# Minibinder design review: bacterial Pathogenicity locus protein

Target, the bacterial Pathogenicity locus protein (possibly a single domain): MSDTNKETVLKALQKIPGVGKAIAQDLWELGFRSVEELKNRDPKELYRALCAQKGMPVDRCMLYVFRCAVYYASNTTYDPELLKWWNWKDRRQN

Starting binder: QRGRLLRLFRRFLALNRPEAVESADEIFGNISVILSESEELAAIRVFAEDQPGNMTEEFERWLRSQ

Backbone model:
Amino acid sequence: MSDTNKETVLKALQKIPGVGKAIAQDLWELGFRSVEELKNRDPKELYRALCAQKGMPVDRCMLYVFRCAVYYASNTTYDPELLKWWNWKDRRQN
Amino acid sequence: QRGRLLRLFRRFLALNRPEAVESADEIFGNISVILSESEELAAIRVFAEDQPGNMTEEFERWLRSQ
């Protein structure tokens, strides 16, 4: 059933750091069906697509969340600091 | 699930900047890991820096009065 498939996809998307139920639903509505589909995507493109889908500018922190999400999807080992979406504003880790 | 500073920040927004509550709920309602208070403050500061005015300073002042 499509609802069961959606639940499985939303659960998988929520494994992304900083992505909970609301953001996973946003990604589903943008057409994402797996974490792997975020690999090598442009976070600015994702942010603009989300703004267009909602019909208004969304909070800029969503861009930082998308930067973190693309990093997560594009790698298999991680710098723990780069799994924190608030560190993706302007490379403020140093 | 959400730590003390994030709960206080939401209350601050509801009282002082209600227009920002929906955005904050979307951004902060999705944190799935337990954060230290210093991590919570770092996330709050990044969110507040993108808001009009001096929201970080307003929140920290409000927090001292609680």
């Amino acid at each position: 059933m499509s609802d069961t498939n959606k639940e499985t996809v939303l659960k998988a998307l929520q494994k992304i750091p900083g992505v909970g139920k609301a953001i996973a639903q946003d990604l589903w509505e943008l057409g994402f069906r797996s974490v792997e589909e975020l690999k090598n995507r442009d976070p600015k493109e994702l942010y603009r697509a989300l703004c267009a889908q909602k019909g208004m500018p969304v909070d800029r922190c969503m861009l930082y969340v998308f930067r973190c999400a693309v990093y997560y999807a594009s790698n298999t080992t991680y710098d723990p600091e780069l799994l924190k979406w608030w560190n993706w504003k302007d490379r403020r880790q140093n | 699930q959400r730590g003390r500073l994030l709960r206080l920040f939401r209350r601050f927004l509801a009282l002082n900047r209600p227009e920002a509550v929906e955005s904050a709920d979307e951004i902060f309602g999705n944190i799935s890991v337990i954060l230290s208070e210093s991590e919570e403050l770092a996330a709050i500061r990044v969110f507040a820096e993108d808001q009009p005015g001096n929201m970080t300073e307003e929140f920290e002042r409000w927090l001292r009065s609680q």

All structures and outcomes here were computed predictions, and real binding may differ.

## Step 1: I27M/N30Q

Binder I27, in helix 2, lay against target C61, M62 and W85, and binder N30, in the following loop, touched target G20. Under I27M/N30Q, the interface was predicted to become much weaker, and the starting design remained the parent.

M27 kept its neighbours and added a backbone hydrogen bond to target W85, while Q30 reached target V19. The binder shifted, however, and its E39 left target W86. Compact, branched isoleucine may have seated the helix better.

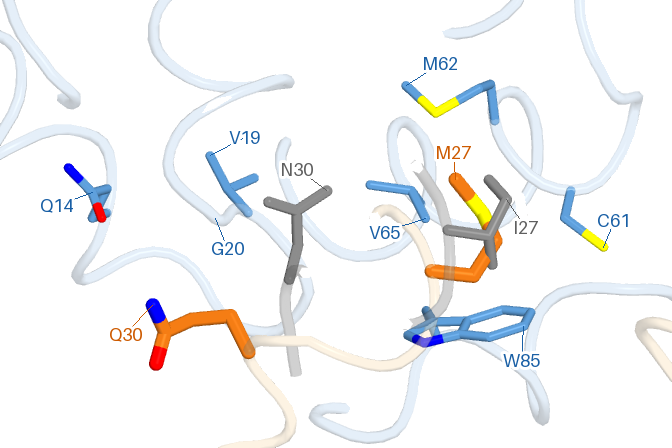
I27M/N30Q near target V19, G20, C61, M62 and W85, with old side chains gray, new ones orange and target residues blue. Each close-up shows one of several predicted models, with close polar atoms joined by dashes; some don't hold up in repeat predictions, and the text doesn't count them.

## Step 2: F28W/F47Y

Binder F28 rested on target W85, and binder F47, in helix 3, on target D59 and C61. With F28W/F47Y included, the binder was expected to underperform the parent, and the pair was dropped.

Both larger rings kept the same partners, and binder E26 gained a salt bridge to target K54. These contacts did not explain the loss.

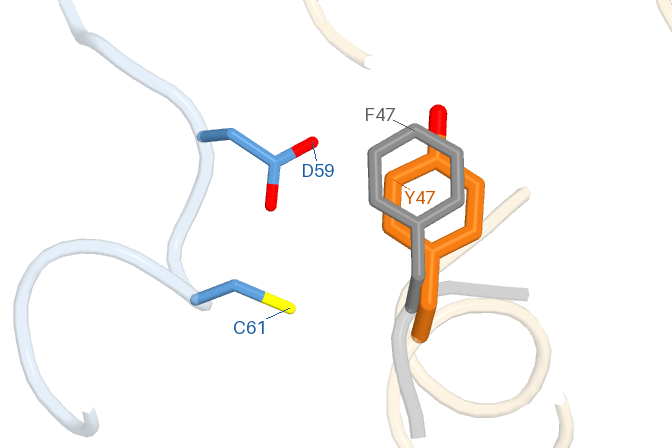
F47Y beside target D59 and C61.

## Step 3: A24F/N30H

Binder A24, in helix 2, had no consistent contact with the target, while N30 touched target G20. Placed in the parent, A24F/N30H shifted predicted binding favorably, and both mutations were carried forward.

H30 lay against target K21 as well as G20, whereas F24 found no steady partner. The histidine ring may have covered this stretch better, though an indirect contribution from F24 could not be excluded.

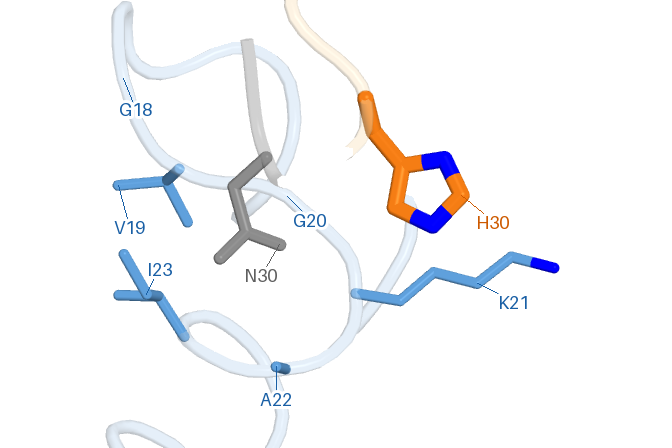
N30H beside target residues G18 to I23.

## Step 4: S23R/I27W

In the new parent, binder S23 touched target D59, and binder I27 sat among target D59, C61, M62 and W85. With S23R/I27W present, the binder's modelled hold loosened, so neither was kept.

R23 formed a salt bridge with target D59, and W27 added target V65 and a backbone hydrogen bond to W85. Yet the binder moved, and its F47 lost target D59 and C61. The added bulk probably gained local contacts at the expense of helix 3.

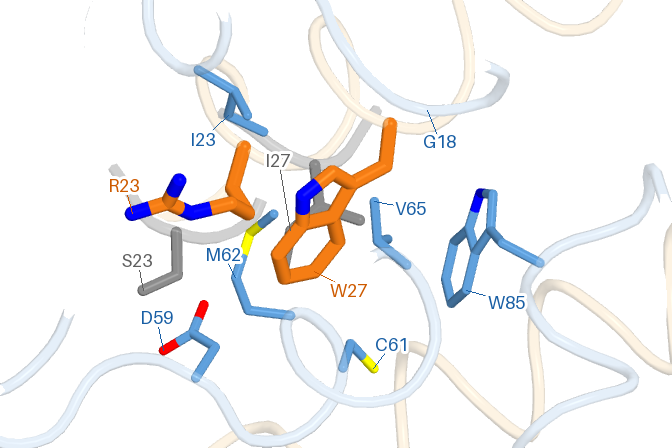
S23R/I27W near target D59, C61, M62, V65 and W85.

## Step 5: E26M/A42W

Binder E26 sat near the like charge of target D26, and binder A42 only grazed target W86. What E26M/A42W did was reduce predicted binding, and the parent stood.

M26 removed the charge conflict and touched target M62, but W42 still scarcely met target W86. Either mutation could have caused the loss; relieving the repulsion was not enough in this pairing.

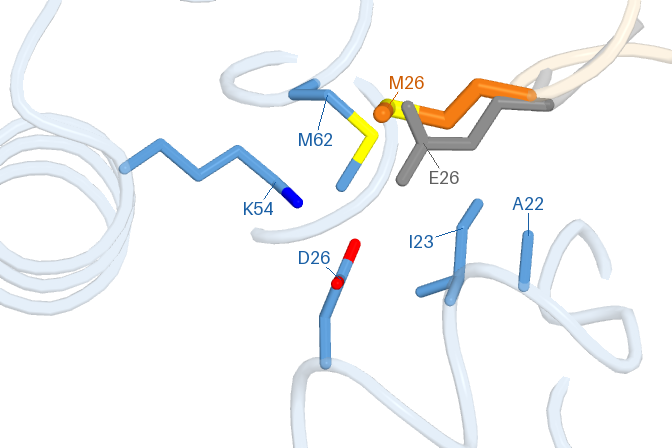
E26M among target A22, I23, D26, K54 and M62.

## Step 6: H30Q/F47N

Binder H30 covered target G20 and K21, and binder F47 covered target D59 and C61. Computed binding under H30Q/F47N was impaired, and the pair was set aside.

Q30 lost target K21. N47 stayed on target C61 and hydrogen-bonded to D59, but that polar contact may not have repaid the surface lost with both rings.

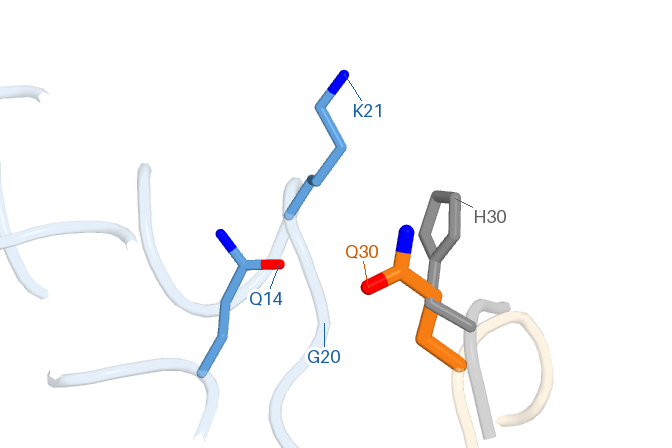
H30Q near target Q14, G20 and K21.

## Step 7: E39M/A42R

In helix 3, binder E39 formed a salt bridge with target K84 and leaned on W86, which binder A42 brushed. Under E39M/A42R, the predicted interface became far weaker, leaving the parent unchanged.

The variant could not be placed reliably, so its contacts were unknown. Removing an acid and adding a positive charge near target K84 plausibly turned attraction into repulsion.

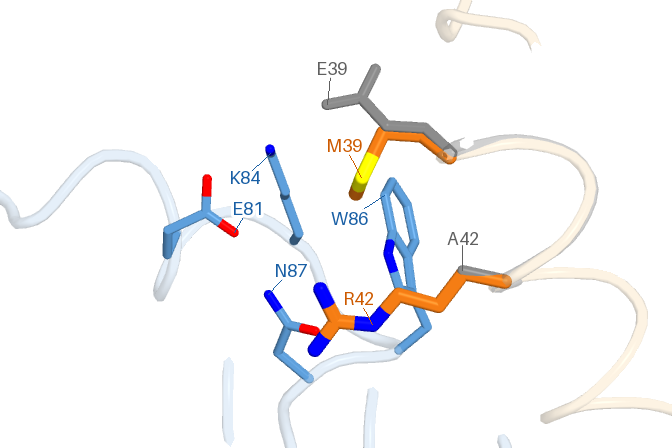
E39M/A42R laid onto the parent's pose, near target E81, K84, W86 and N87.

## Step 8: G29S/A43Y

Binder G29 had no regular target partner, while binder A43 nestled against target W85 and W86. As long as it carried G29S/A43Y, the binder was predicted to fall far behind the parent, and both were discarded.

No trustworthy arrangement of the complex emerged. Tyrosine may have been too large for the space alanine occupied against the tryptophans, although serine was not tested alone.

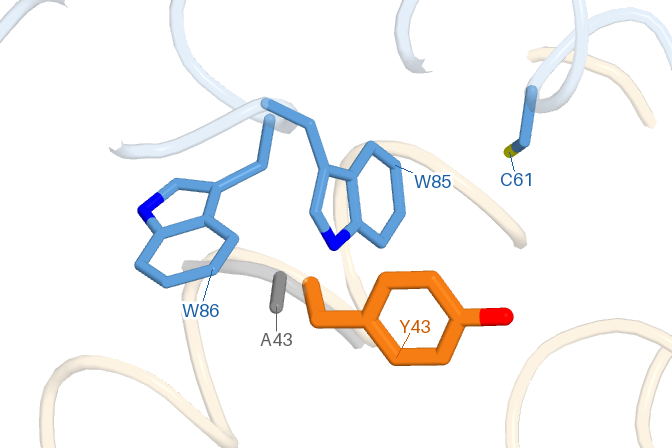
A43Y beside target C61, W85 and W86.

## Step 9: E26Y/G29E

Binder E26 still faced the negative charge of target D26, and binder G29 still lacked a partner. Introduced into the parent, E26Y/G29E moved computed binding in a favorable direction, and this design became the parent.

Y26 packed against target A22, I23, D26, K54 and M62 and hydrogen-bonded to D26. E29 lay along target G20 to A22, hydrogen-bonding to the backbone of K21 and A22. Both plausibly helped: tyrosine replaced a repelling acid with a hydrogen-bond donor, and a carboxylate suits the exposed backbone amides at the start of a helix.

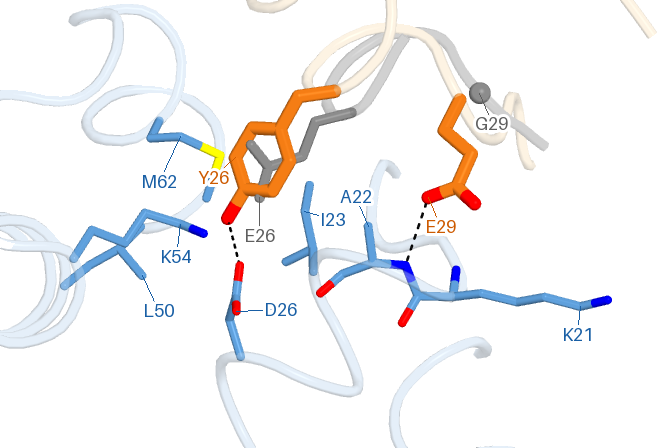
E26Y/G29E near target K21, A22, I23, D26, K54 and M62.

## Step 10: Y26Q/V46Y

Binder Y26 filled the patch around target D26, and binder V46 touched target Y64, W86 and K89. With Y26Q/V46Y present, the binder's hold was expected to loosen sharply, and the parent was retained.

The binder's position was too uncertain to assign contacts. Glutamine probably could not replace the ring's packing, and tyrosine may have crowded the valine site.

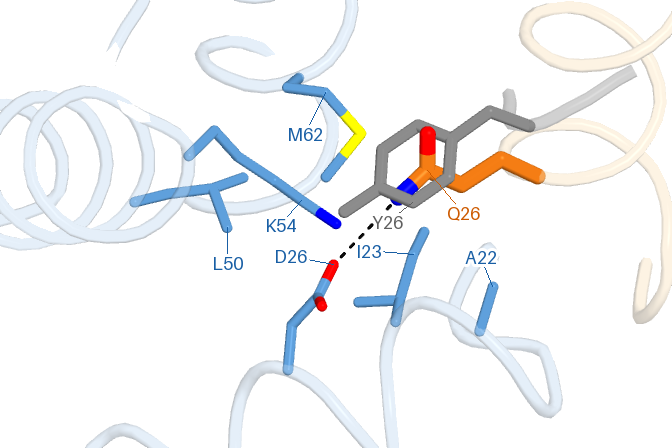
Y26Q among target A22, I23, D26, K54 and M62.

## Step 11: F28L/F47L

Binder F28 leaned on target W85, and binder F47 on target D59 and C61. In essence, F28L/F47L greatly reduced modelled binding, and it was not adopted.

L28 lost steady contact, and L47 kept target C61 but traded D59 for W85. Binder H30 and I31 gained contacts, but binder Y26 left target A22 and I23, and binder I27 left target W85. The phenylalanines may have helped hold their neighbours in place.

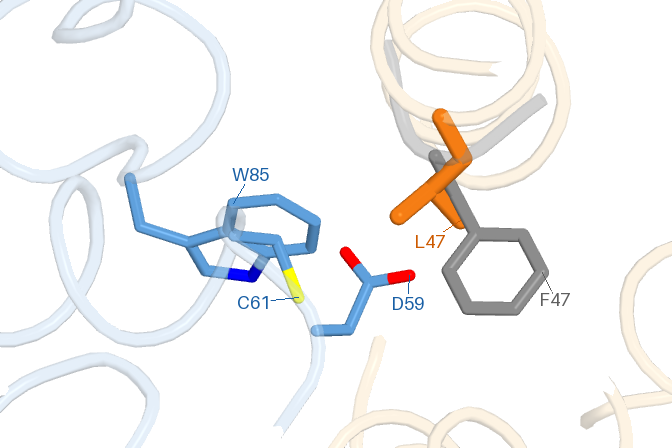
F47L beside target D59, C61 and W85.

## Step 12: F28M/E29R

Binder F28 touched target W85, while binder E29 engaged the backbone of target K21 and A22. Predicted binding under F28M/E29R was severely impaired, so the parent stayed.

M28 made no lasting contact, and R29 merely brushed target A22. Despite some new packing elsewhere, binder Y26 slipped off target A22 and D26. Arginine's side chain cannot accept hydrogen bonds as glutamate's does, which likely compounded the loss of the ring.

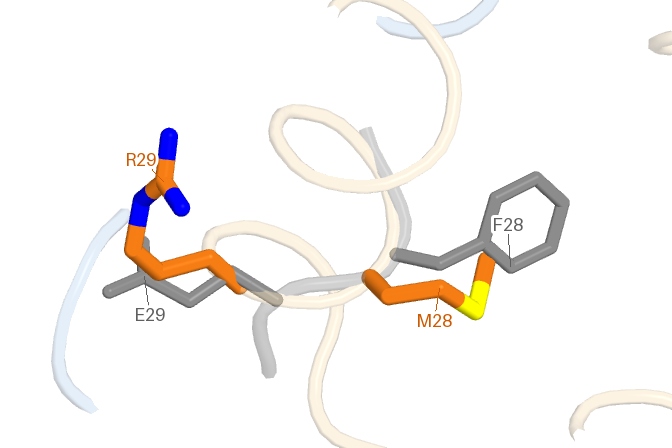
F28M/E29R with the parent laid onto the variant's pose and no target residue drawn.

## Step 13: E29Q/D50L

Binder E29 capped the target helix at K21 and A22. Binder D50, though close to the like charge of target D59, hydrogen-bonded to target Y64 and formed a salt bridge with K89. Under E29Q/D50L, the modelled interface became much weaker, and both were rejected.

Q29 had no stable partner, and L50 packed against target R60, C61 and Y64 without the polar bonds. Charge may have mattered at both sites, since even similarly shaped glutamine did not keep glutamate's contacts.

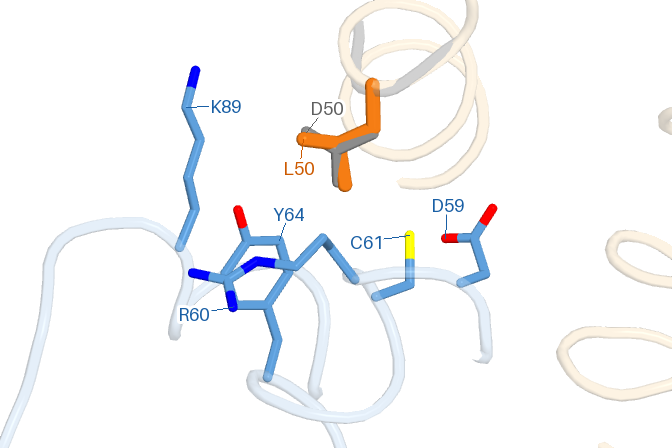
D50L among target D59, R60, C61, Y64 and K89.

## Step 14: E39D/A42E

In this parent, binder E39 met the target only through its salt bridge to K84, and binder A42 skimmed target W86. With E39D/A42E included, the binder was predicted to outbind the parent, and both were carried forward.

D39 kept the salt bridge and packed against target K84 and W86. E42 also settled on W86, and binder H30 gained target W85. The shorter acid may have allowed a closer fit, and extra negative charge may have suited the nearby lysine.

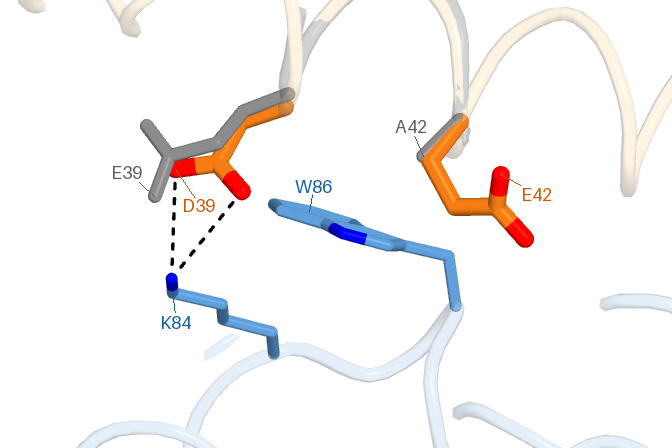
E39D/A42E beside target K84 and W86.

## Step 15: E42I/A43W

Binder E42 and A43 both rested on target W86. Once E42I/A43W was present, the predicted hold loosened greatly, and the pair was dropped.

Both new residues touched target W86, and W43 also reached W85. However, binder F28 lost target W85, and binder H30 lost target G18 and its hydrogen bond to W85. As with A43Y, a large ring here probably crowded the tryptophans.

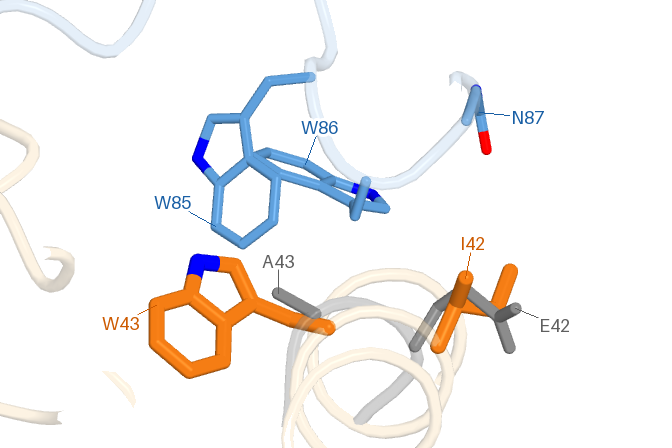
E42I/A43W near target W85, W86 and N87.

## Step 16: H30V/D39V

Binder H30 now touched target G18, V19 and W85, hydrogen-bonding to the last, while binder D39 engaged target K84 and W86. What H30V/D39V did was cut computed binding steeply, and the parent stood.

V30 touched only target G18 and G20, and V39 only W86, which binder L35 and E42 no longer contacted. Valine could supply neither the hydrogen bond nor the salt bridge, a likely source of the loss.

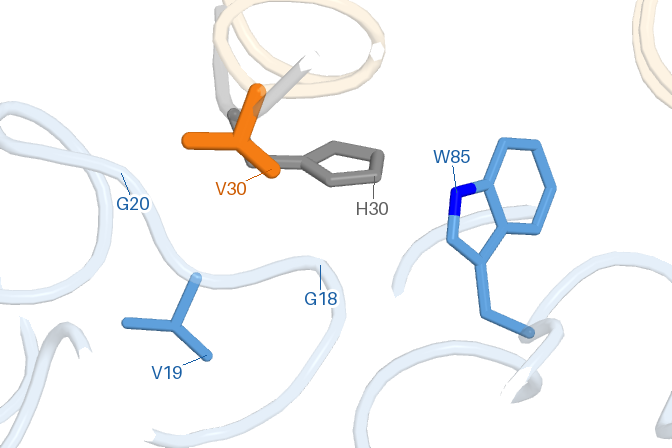
H30V near target G18, V19, G20 and W85.

## Step 17: D39E/F47H

Binder D39 sat against target K84 and W86, and binder F47 against target D59 and C61. Binding under D39E/F47H was expected to be impaired, and neither was retained.

E39 kept the salt bridge but lost the packing, consistent with a preference for the shorter acid. H47 stayed on target C61, and it and binder S23 hydrogen-bonded to target D59, while binder Q51 stopped doing so. As with F47N, a polar bond may have been a poor substitute for phenylalanine.

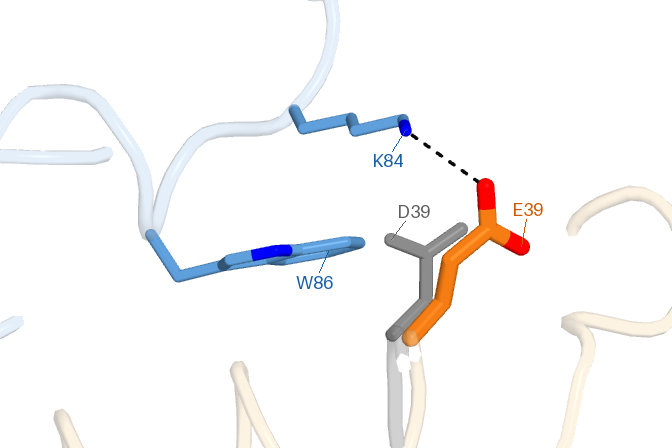
D39E beside target K84 and W86.

## Step 18: I27F/Q51M

Binder I27 contacted target D59, C61, M62 and W85, and binder Q51, in the loop after helix 3, hydrogen-bonded to target D59. Placed in the parent, I27F/Q51M shifted predicted binding unfavorably and was not kept.

F27 added target V65 and a backbone hydrogen bond to W85, but M51 found no steady partner. Binder H30 rearranged, binder S23 left target D59, and binder Y26 lost its packing on target D26. Either the bulk of F27 or the missing Q51 bond could have been responsible.

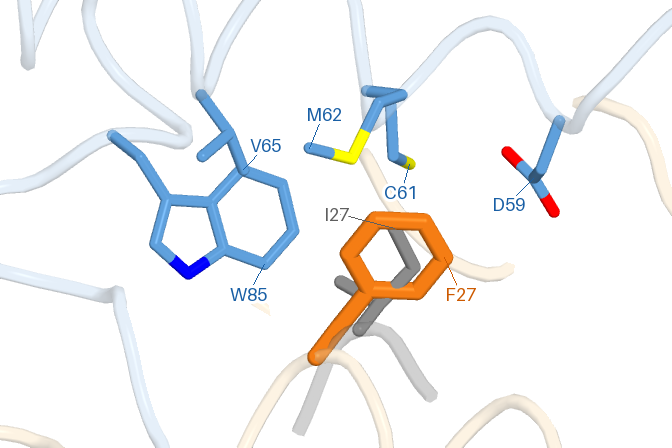
I27F among target D59, C61, M62, V65 and W85.

## The resulting design and what the target wants

The best design came from step 14 and carried A24F/E26Y/G29E/N30H/E39D/A42E. It was predicted to bind far better than the start, with a confidently modelled interface.

Final binder: QRGRLLRLFRRFLALNRPEAVESFDYIFEHISVILSESDELEAIRVFAEDQPGNMTEEFERWLRSQ

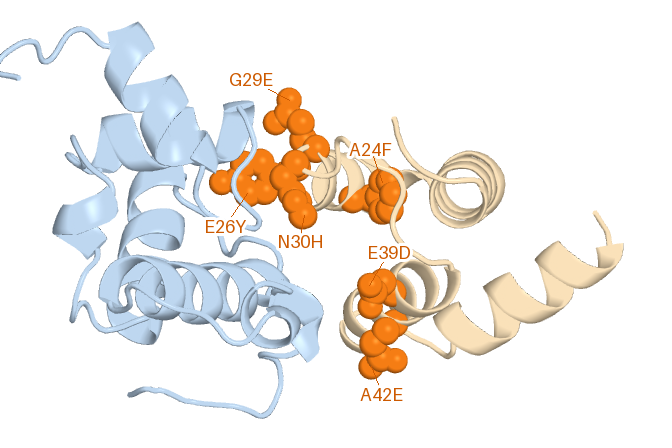
The final complex, with the target pale blue, the binder pale orange and side chains that differ from the start as orange spheres.

Because mutations came in pairs, preferences at single positions remained inferences. The predictions favored a hydrophobic centre of binder I27, F28, A43, V46 and F47 over target C61, M62, Y64, W85 and W86, with compact side chains at 27, 43 and 46 and phenylalanines at 28 and 47.

Around that centre, they favored matched polar groups on the binder: tyrosine at 26 for target D26, glutamate at 29 for the backbone of target K21 and A22, and histidine at 30 between target V19 and W85. Acids suited helix 3, with binder D39 and E42 near target K84 and W86, and binder E49 and D50 paired with target K89.

The predictions disfavored enlarging the compact positions, replacing either central phenylalanine, and exchanging the acids at 29, 39, 42 or 50 for neutral or positive residues. New contacts rarely helped when established ones were displaced.